Our target is a GCN5-related N-acetyltransferase from Eubacteriales, or possibly one domain of it. The site we are looking at spreads across helices, strands and loops, and mixes acidic side chains with aromatic rings.

Here is the target: MEPVILRPFTVNDLPILKKWLYQDYILRWFEHPESWLGEAENKNGEFDFIHHFIVMDGGIPIGFCQYYDCYFAQEEWYEITSPGVTFSIDYLIGEPGCLRMGLGKAIIGELGRMVLEDAHGGEIIVQPDTKNKASCGVLEAAGYRFCEKQGYYYKELAAPSA

And here is the starting design, a helical minibinder of 81 residues: VRAEELRRAIRRLFEKFPEYRAEADEILAALDRIAEASGNGEVSYGEFLTLMAIAKRILSGNPELWRQLLHKLHRMFRQPR

Nothing here rests on measurement; every structure and every outcome is a prediction. At each step we edit the binder and compare it with the best design so far, which I'll call the parent sequence.

We begin with Tyr45Leu/Arg81Met, and the model suggests that it lowers affinity for the target. In the parent sequence, Tyr45 on the binder's third helix rests against the target's Glu34 and Ser35. The binder's terminal Arg81 lies against the target's Phe30, Asp90 and Tyr91, and its backbone hydrogen-bonds to that of Asp129. The variant cannot be placed reliably, and losing either the ring or the charge could be why.

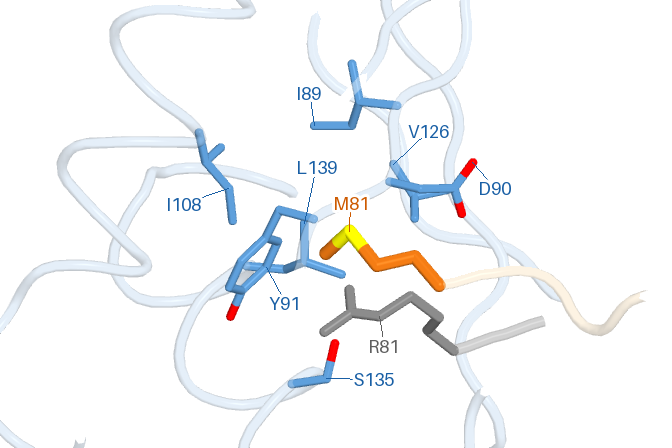
Arg81Met with target residues including Ile89, Asp90 and Tyr91; in the close-ups, the old side chain is gray, the new one orange and the target's residues blue. These views use one predicted model apiece and draw its polar contacts as dashes; the text counts only contacts that most of the models share.

After Arg12Gln/Phe77Val, the binder is predicted to hold on more loosely than the parent sequence does. Arg12, on its first helix, forms a salt bridge with the target's Glu76, while Phe77, on its fourth, leans on the target's His32. Glutamine has no charge and valine has less reach, so either might explain why no clear binding mode emerges.

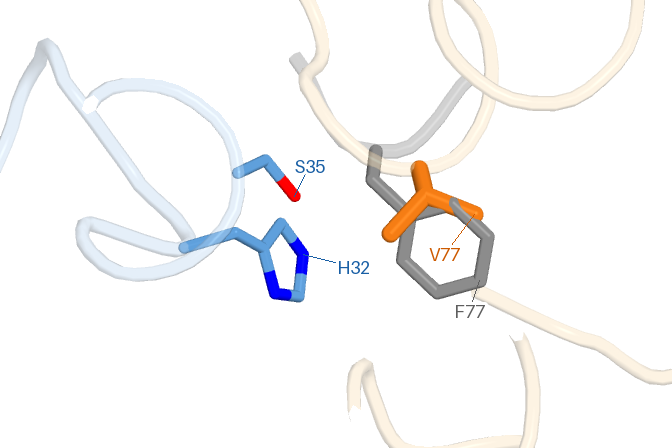
Phe77Val, with the target's His32 and Ser35.

Now set His71Lys/Pro80Glu against the parent sequence: the predicted advantage goes to the parent. The binder's His71, in the fourth helix, hydrogen-bonds to the backbone of target Glu46 and Phe72 and nestles against Phe47 and Phe49. Pro80, in the binder's tail, sits by the target's Gln127, Pro128 and Asp129. The variant's position is uncertain. Lysine may be a poor substitute for the ring, or glutamate may be unwelcome near an aspartate.

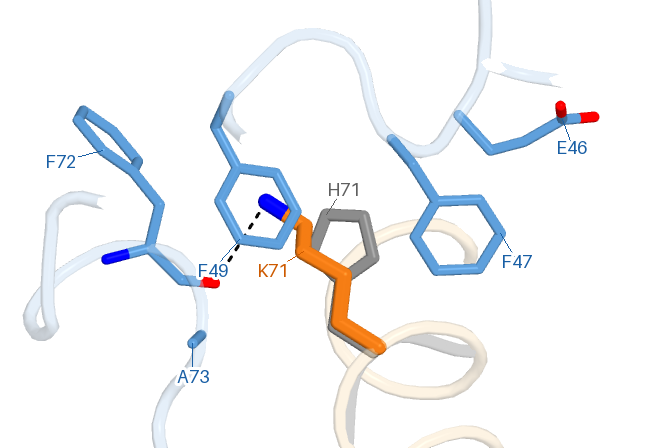
His71Lys, with the target's Glu46, Phe47, Phe49, Phe72 and Ala73.

Next to the parent sequence, the Tyr45Leu/Arg81Gln variant is expected to bind worse. Again we remove the ring that covers the target's Glu34 and Ser35, and the charge near its Asp90, and again we get no dependable complex. Polar glutamine fails to rescue the design, but with Leu45 in both variants we cannot separate the two positions.

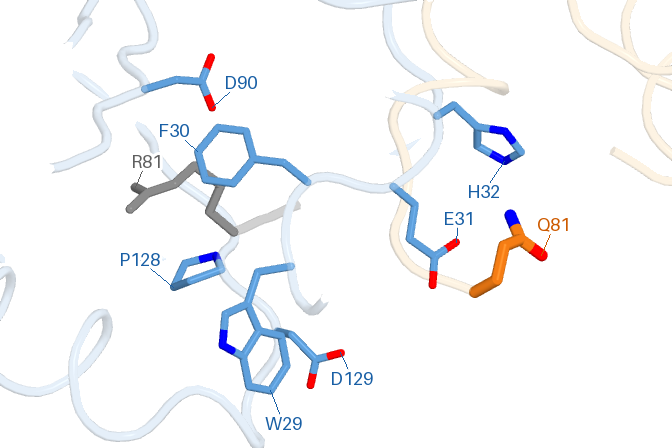
Arg81Gln, with the variant laid onto the earlier design's pose and target residues including Phe30, Asp90 and Asp129.

For Arg12Leu/Leu70Val/Phe77Leu/Pro80Asn, the model again suggests lower affinity. The binder's Leu70 normally lies along the target's Glu46 and Phe47, and valine is both shorter and less suited to a helix. We also give up the charge facing target Glu76, the ring against His32 and the proline by Pro128. The model cannot settle on a placement, and no single edit can be blamed.

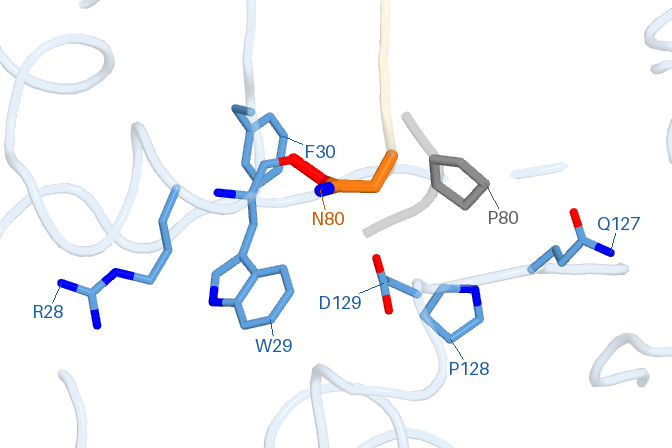
Pro80Asn, with target residues including Gln127, Pro128 and Asp129.

After Arg12Lys/Phe17His/Ser60Ala/Arg78Ser, the binder is predicted to grip far more tightly, and this becomes the parent sequence. In the tail, Arg78 formed salt bridges with the target's Glu39 and Asp90; Ser78 instead hydrogen-bonds to Ser35 and Glu39, still touching Trp36. The binder's Pro80 now settles against target Phe30, Trp36 and Asp90, although Arg81 loses its backbone bond to target Asp129. Lys12 pairs with the target's Glu79 in place of Glu76, and binder loop positions 17 and 60 make no lasting contact before or after. Perhaps the small serine lets the tail reseat, but the four edits share the credit.

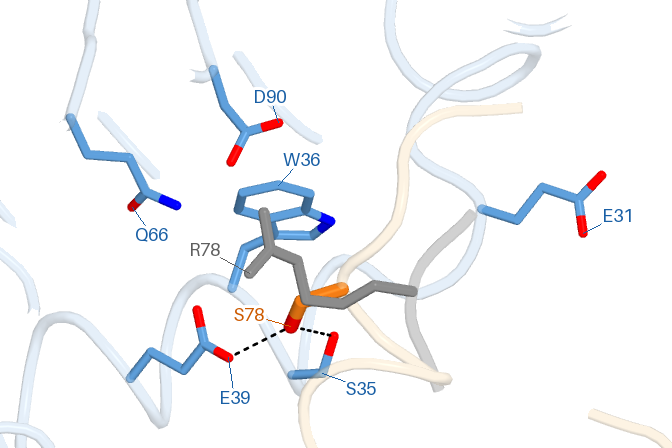
Arg78Ser, with target residues including Ser35, Trp36, Glu39 and Asp90.

With Ser78Tyr, the predicted advantage lies heavily with the parent sequence. Serine's hydroxyl sits close to the target's Ser35 and Glu39, beside Trp36, whereas the tyrosine variant finds no convincing fit. Flexible arginine was accommodated here earlier, so I would infer that the trouble is a bulky, rigid ring.

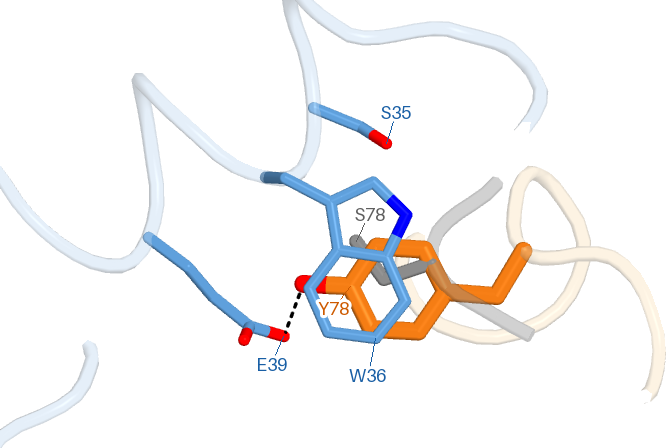
Ser78Tyr, with the target's Ser35, Trp36 and Glu39.

The Tyr45His/Arg67Trp/Leu70Tyr/Phe77Tyr variant is expected to bind far worse than the parent sequence. The binder's Arg67 gives up the charge that pairs with target Glu46, and Leu70 becomes a larger ring where it met Glu46 and Phe47. The rings facing the target's Glu34, Ser35 and His32 also turn more polar. With no reliable complex to inspect, crowding and lost charge are both plausible.

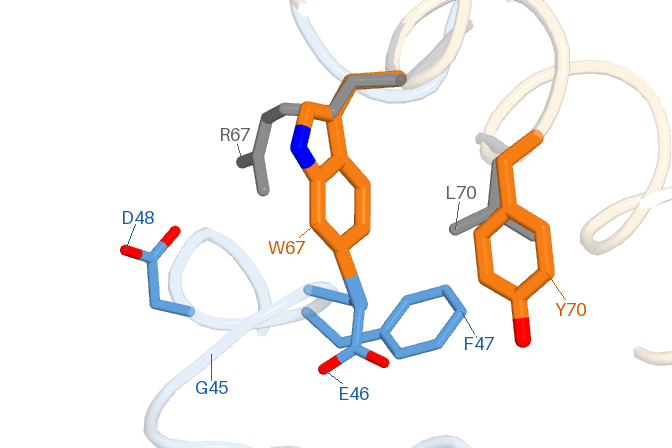
Arg67Trp and Leu70Tyr, with the target's Gly45, Glu46, Phe47 and Asp48.

The model suggests that Arg75Lys raises affinity, so we carry it forward. From the binder's fourth helix, arginine bridged to the target's Glu39, Glu75 and Asp90 and hydrogen-bonded to Tyr68. Lysine keeps only the Glu39 bridge, while still lying against Tyr68, Ala73 and Glu75. Elsewhere, binder Arg67 gains a bridge to target Asp48, and binder Lys12 loses its bridge to Glu79. These contacts don't readily explain the gain, though the slimmer side chain may fit more comfortably.

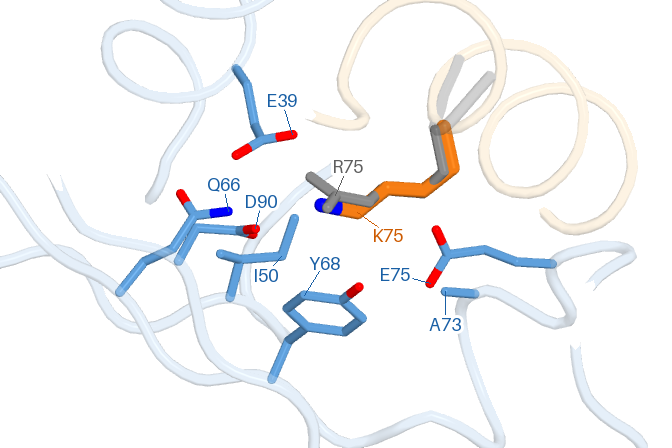
Arg75Lys, with target residues including Glu39, Tyr68, Glu75 and Asp90.

After Gln79Arg/Pro80Ala, the binder is predicted to hold on more tightly, and both edits join the parent sequence. In the tail, Gln79 rested on the target's Trp77, whereas Arg79 hydrogen-bonds to its Gln127. Ala80 keeps proline's contact with target Phe30 and Trp36 but leaves Asp90. Extra positive charge may suit this acidic surface, or alanine may free the backbone; this step can't tell us which.

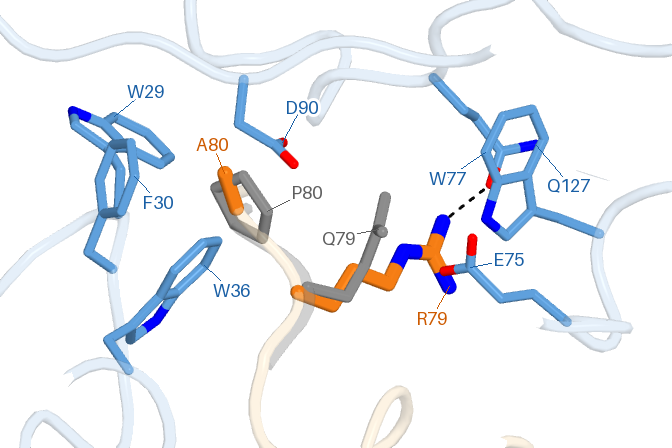
Pro80Ala and Gln79Arg, with target residues including Phe30, Trp36, Trp77 and Gln127.

Compare Ala9Ser/Leu70Pro/Phe77Leu/Ala80Gly with the parent sequence, and the prediction strongly favors the parent. The binder's Ala9 only grazes target Glu76. But proline at 70 could break the helix where it meets the target's Glu46 and Phe47, leucine removes the ring against His32, and glycine removes the methyl against Phe30 and Trp36. Any of these might leave the binder, as here, without a well-defined position.

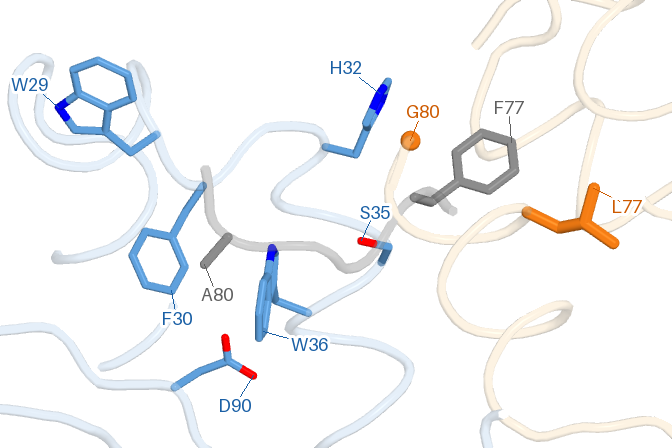
Ala80Gly and Phe77Leu, with the variant laid onto the earlier design's pose and target residues including Phe30, His32 and Trp36.

The Trp66Tyr variant is expected to bind about as well as the parent sequence, which we keep. Tryptophan, on the binder's fourth helix, lies against the target's Glu46, while the smaller tyrosine just brushes it. That packing apparently contributes little.

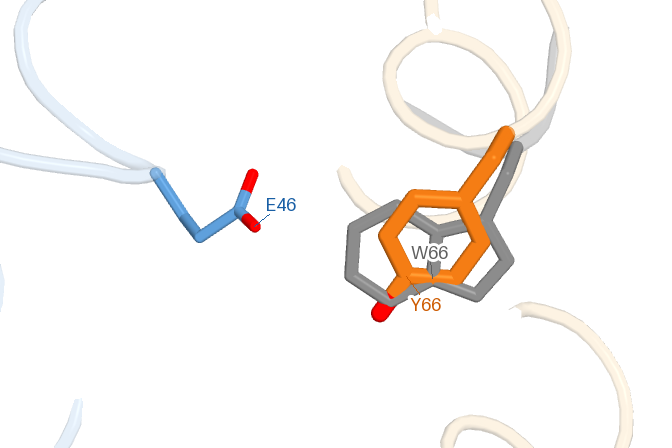
Trp66Tyr, with the target's Glu46.

The model suggests that His74Phe/Lys75Asn leaves affinity far lower than before. The binder's His74 fits among the target's Ser35, Glu39 and Phe47 and hydrogen-bonds to Glu39, the same carboxylate that binder Lys75 pairs with. Phenylalanine cannot make that hydrogen bond, and asparagine is short and neutral. No trustworthy complex results, possibly because Glu39 loses both partners at once.

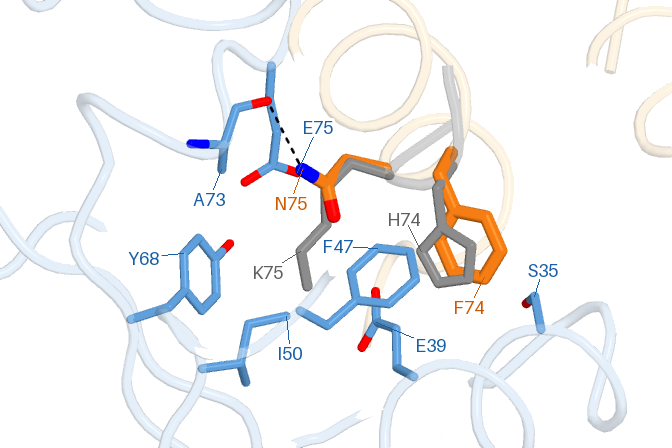
Lys75Asn and His74Phe, with target residues including Ser35, Glu39, Phe47 and Tyr68.

After Glu19Asp/Ala24Gly/Trp66Tyr/Ala80Pro, the predicted hold is looser than that of the parent sequence. Binder positions 19 and 24 stay clear of the target, and Tyr66 again skims target Glu46, a change that was neutral alone. Pro80 keeps the target's Phe30 and Trp36 and regains Asp90, so the contacts offer no obvious explanation. Glycine may destabilize the binder's second helix, or proline may constrain its tail.

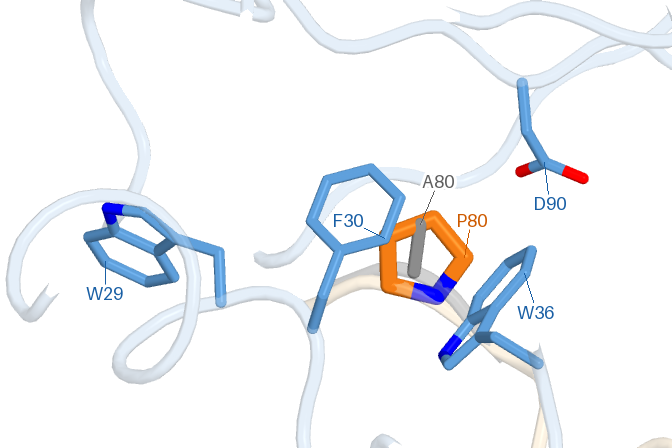
Ala80Pro, with the target's Trp29, Phe30, Trp36 and Asp90.

Put Met76Gln against the parent sequence, and the predicted advantage goes to the variant, which we adopt. Methionine, on the binder's fourth helix, had no persistent contact, and glutamine only lightly touches the target's Glu76. However, binder Lys75 picks up packing against target Ala73, and binder Ser78 gains a backbone hydrogen bond to target Ser35. A polar residue may suit this acidic edge and help its neighbors settle.

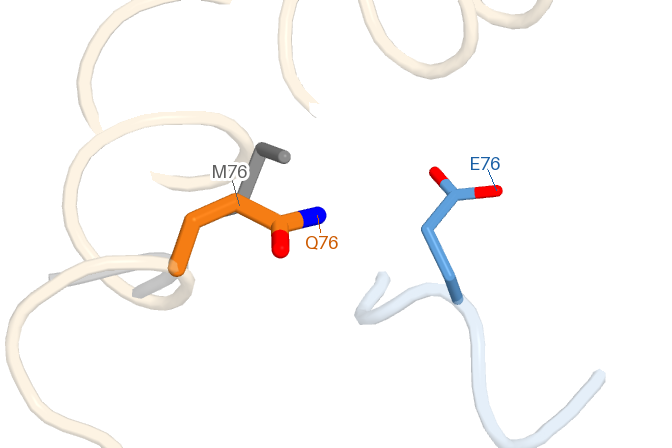
Met76Gln, with the target's Glu76.

Next to the parent sequence, the Arg67Glu variant is expected to bind far worse. The salt bridge to the target's Glu46 disappears, and the new glutamate hardly reaches that residue. Further along, backbone hydrogen bonds are lost from binder Ser78 to target Ser35 and from binder Arg81 to target Asn132. Replacing attraction with repulsion probably unsettles the interface well beyond the edit.

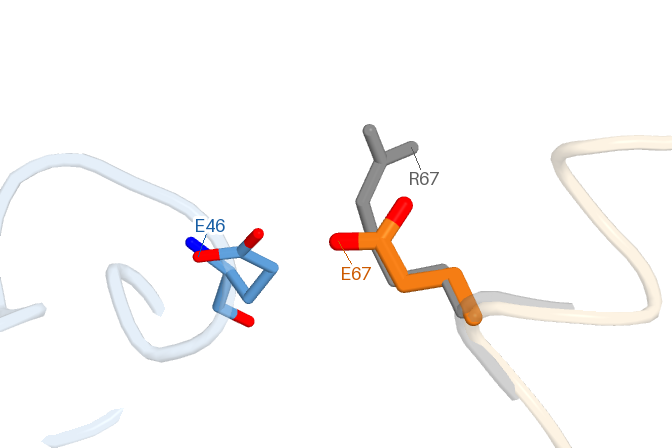
Arg67Glu, with the target's Glu46.

The best design overall therefore carries Arg12Lys/Phe17His/Ser60Ala/Lys75 in place of arginine, together with Met76Gln/Arg78Ser/Gln79Arg/Pro80Ala. It is predicted to bind far better than the starting design, with a confidently modelled interface.

Here is its sequence: VRAEELRRAIRKLFEKHPEYRAEADEILAALDRIAEASGNGEVSYGEFLTLMAIAKRILAGNPELWRQLLHKLHKQFSRAR

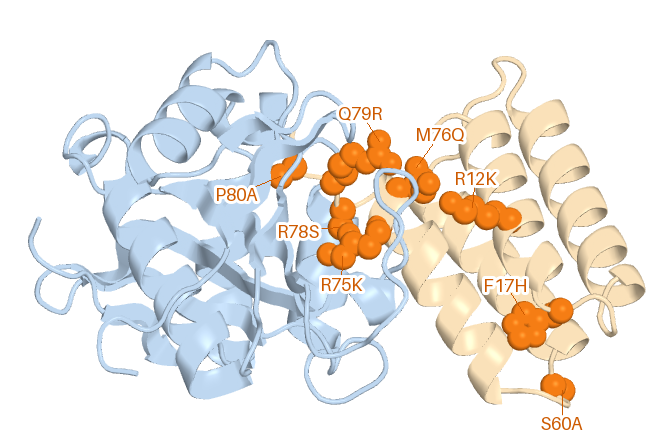
The whole final complex, with the target in pale blue, the binder in pale orange and the side chains that differ from the start as orange spheres.

So what does this target want? The predictions favor a binder whose fourth helix and tail carry most of the interface, offering positive charges and hydrogen-bonding groups to the target's acids. Single edits give the clearest evidence. They favor arginine over glutamate at binder position 67, facing target Glu46; lysine over arginine at 75, facing Glu39; glutamine over methionine at 76; and serine over tyrosine at 78, beside the target's Ser35 and Trp36. Position 66 accepts either tryptophan or tyrosine.

The rest is less certain, because those residues changed only in groups or not at all. The favored design keeps the binder's His71 and His74 for packing and hydrogen bonding, Leu70 against target Phe47, and the rings of Tyr45 and Phe77 against target Glu34, Ser35 and His32. Its Lys12 and Lys72 pair with target Glu76, its small Ala80 rests on target Phe30 and Trp36, and its Arg81 reaches target Asp129.

The predictions argue against an acid at binder position 67 and a bulky ring at 78 and, more tentatively, against stripping target Glu39 of its partners or putting proline or glycine into the binder's helices. Nor do they simply reward more salt bridges: at position 75, the side chain that makes fewer is the one they prefer.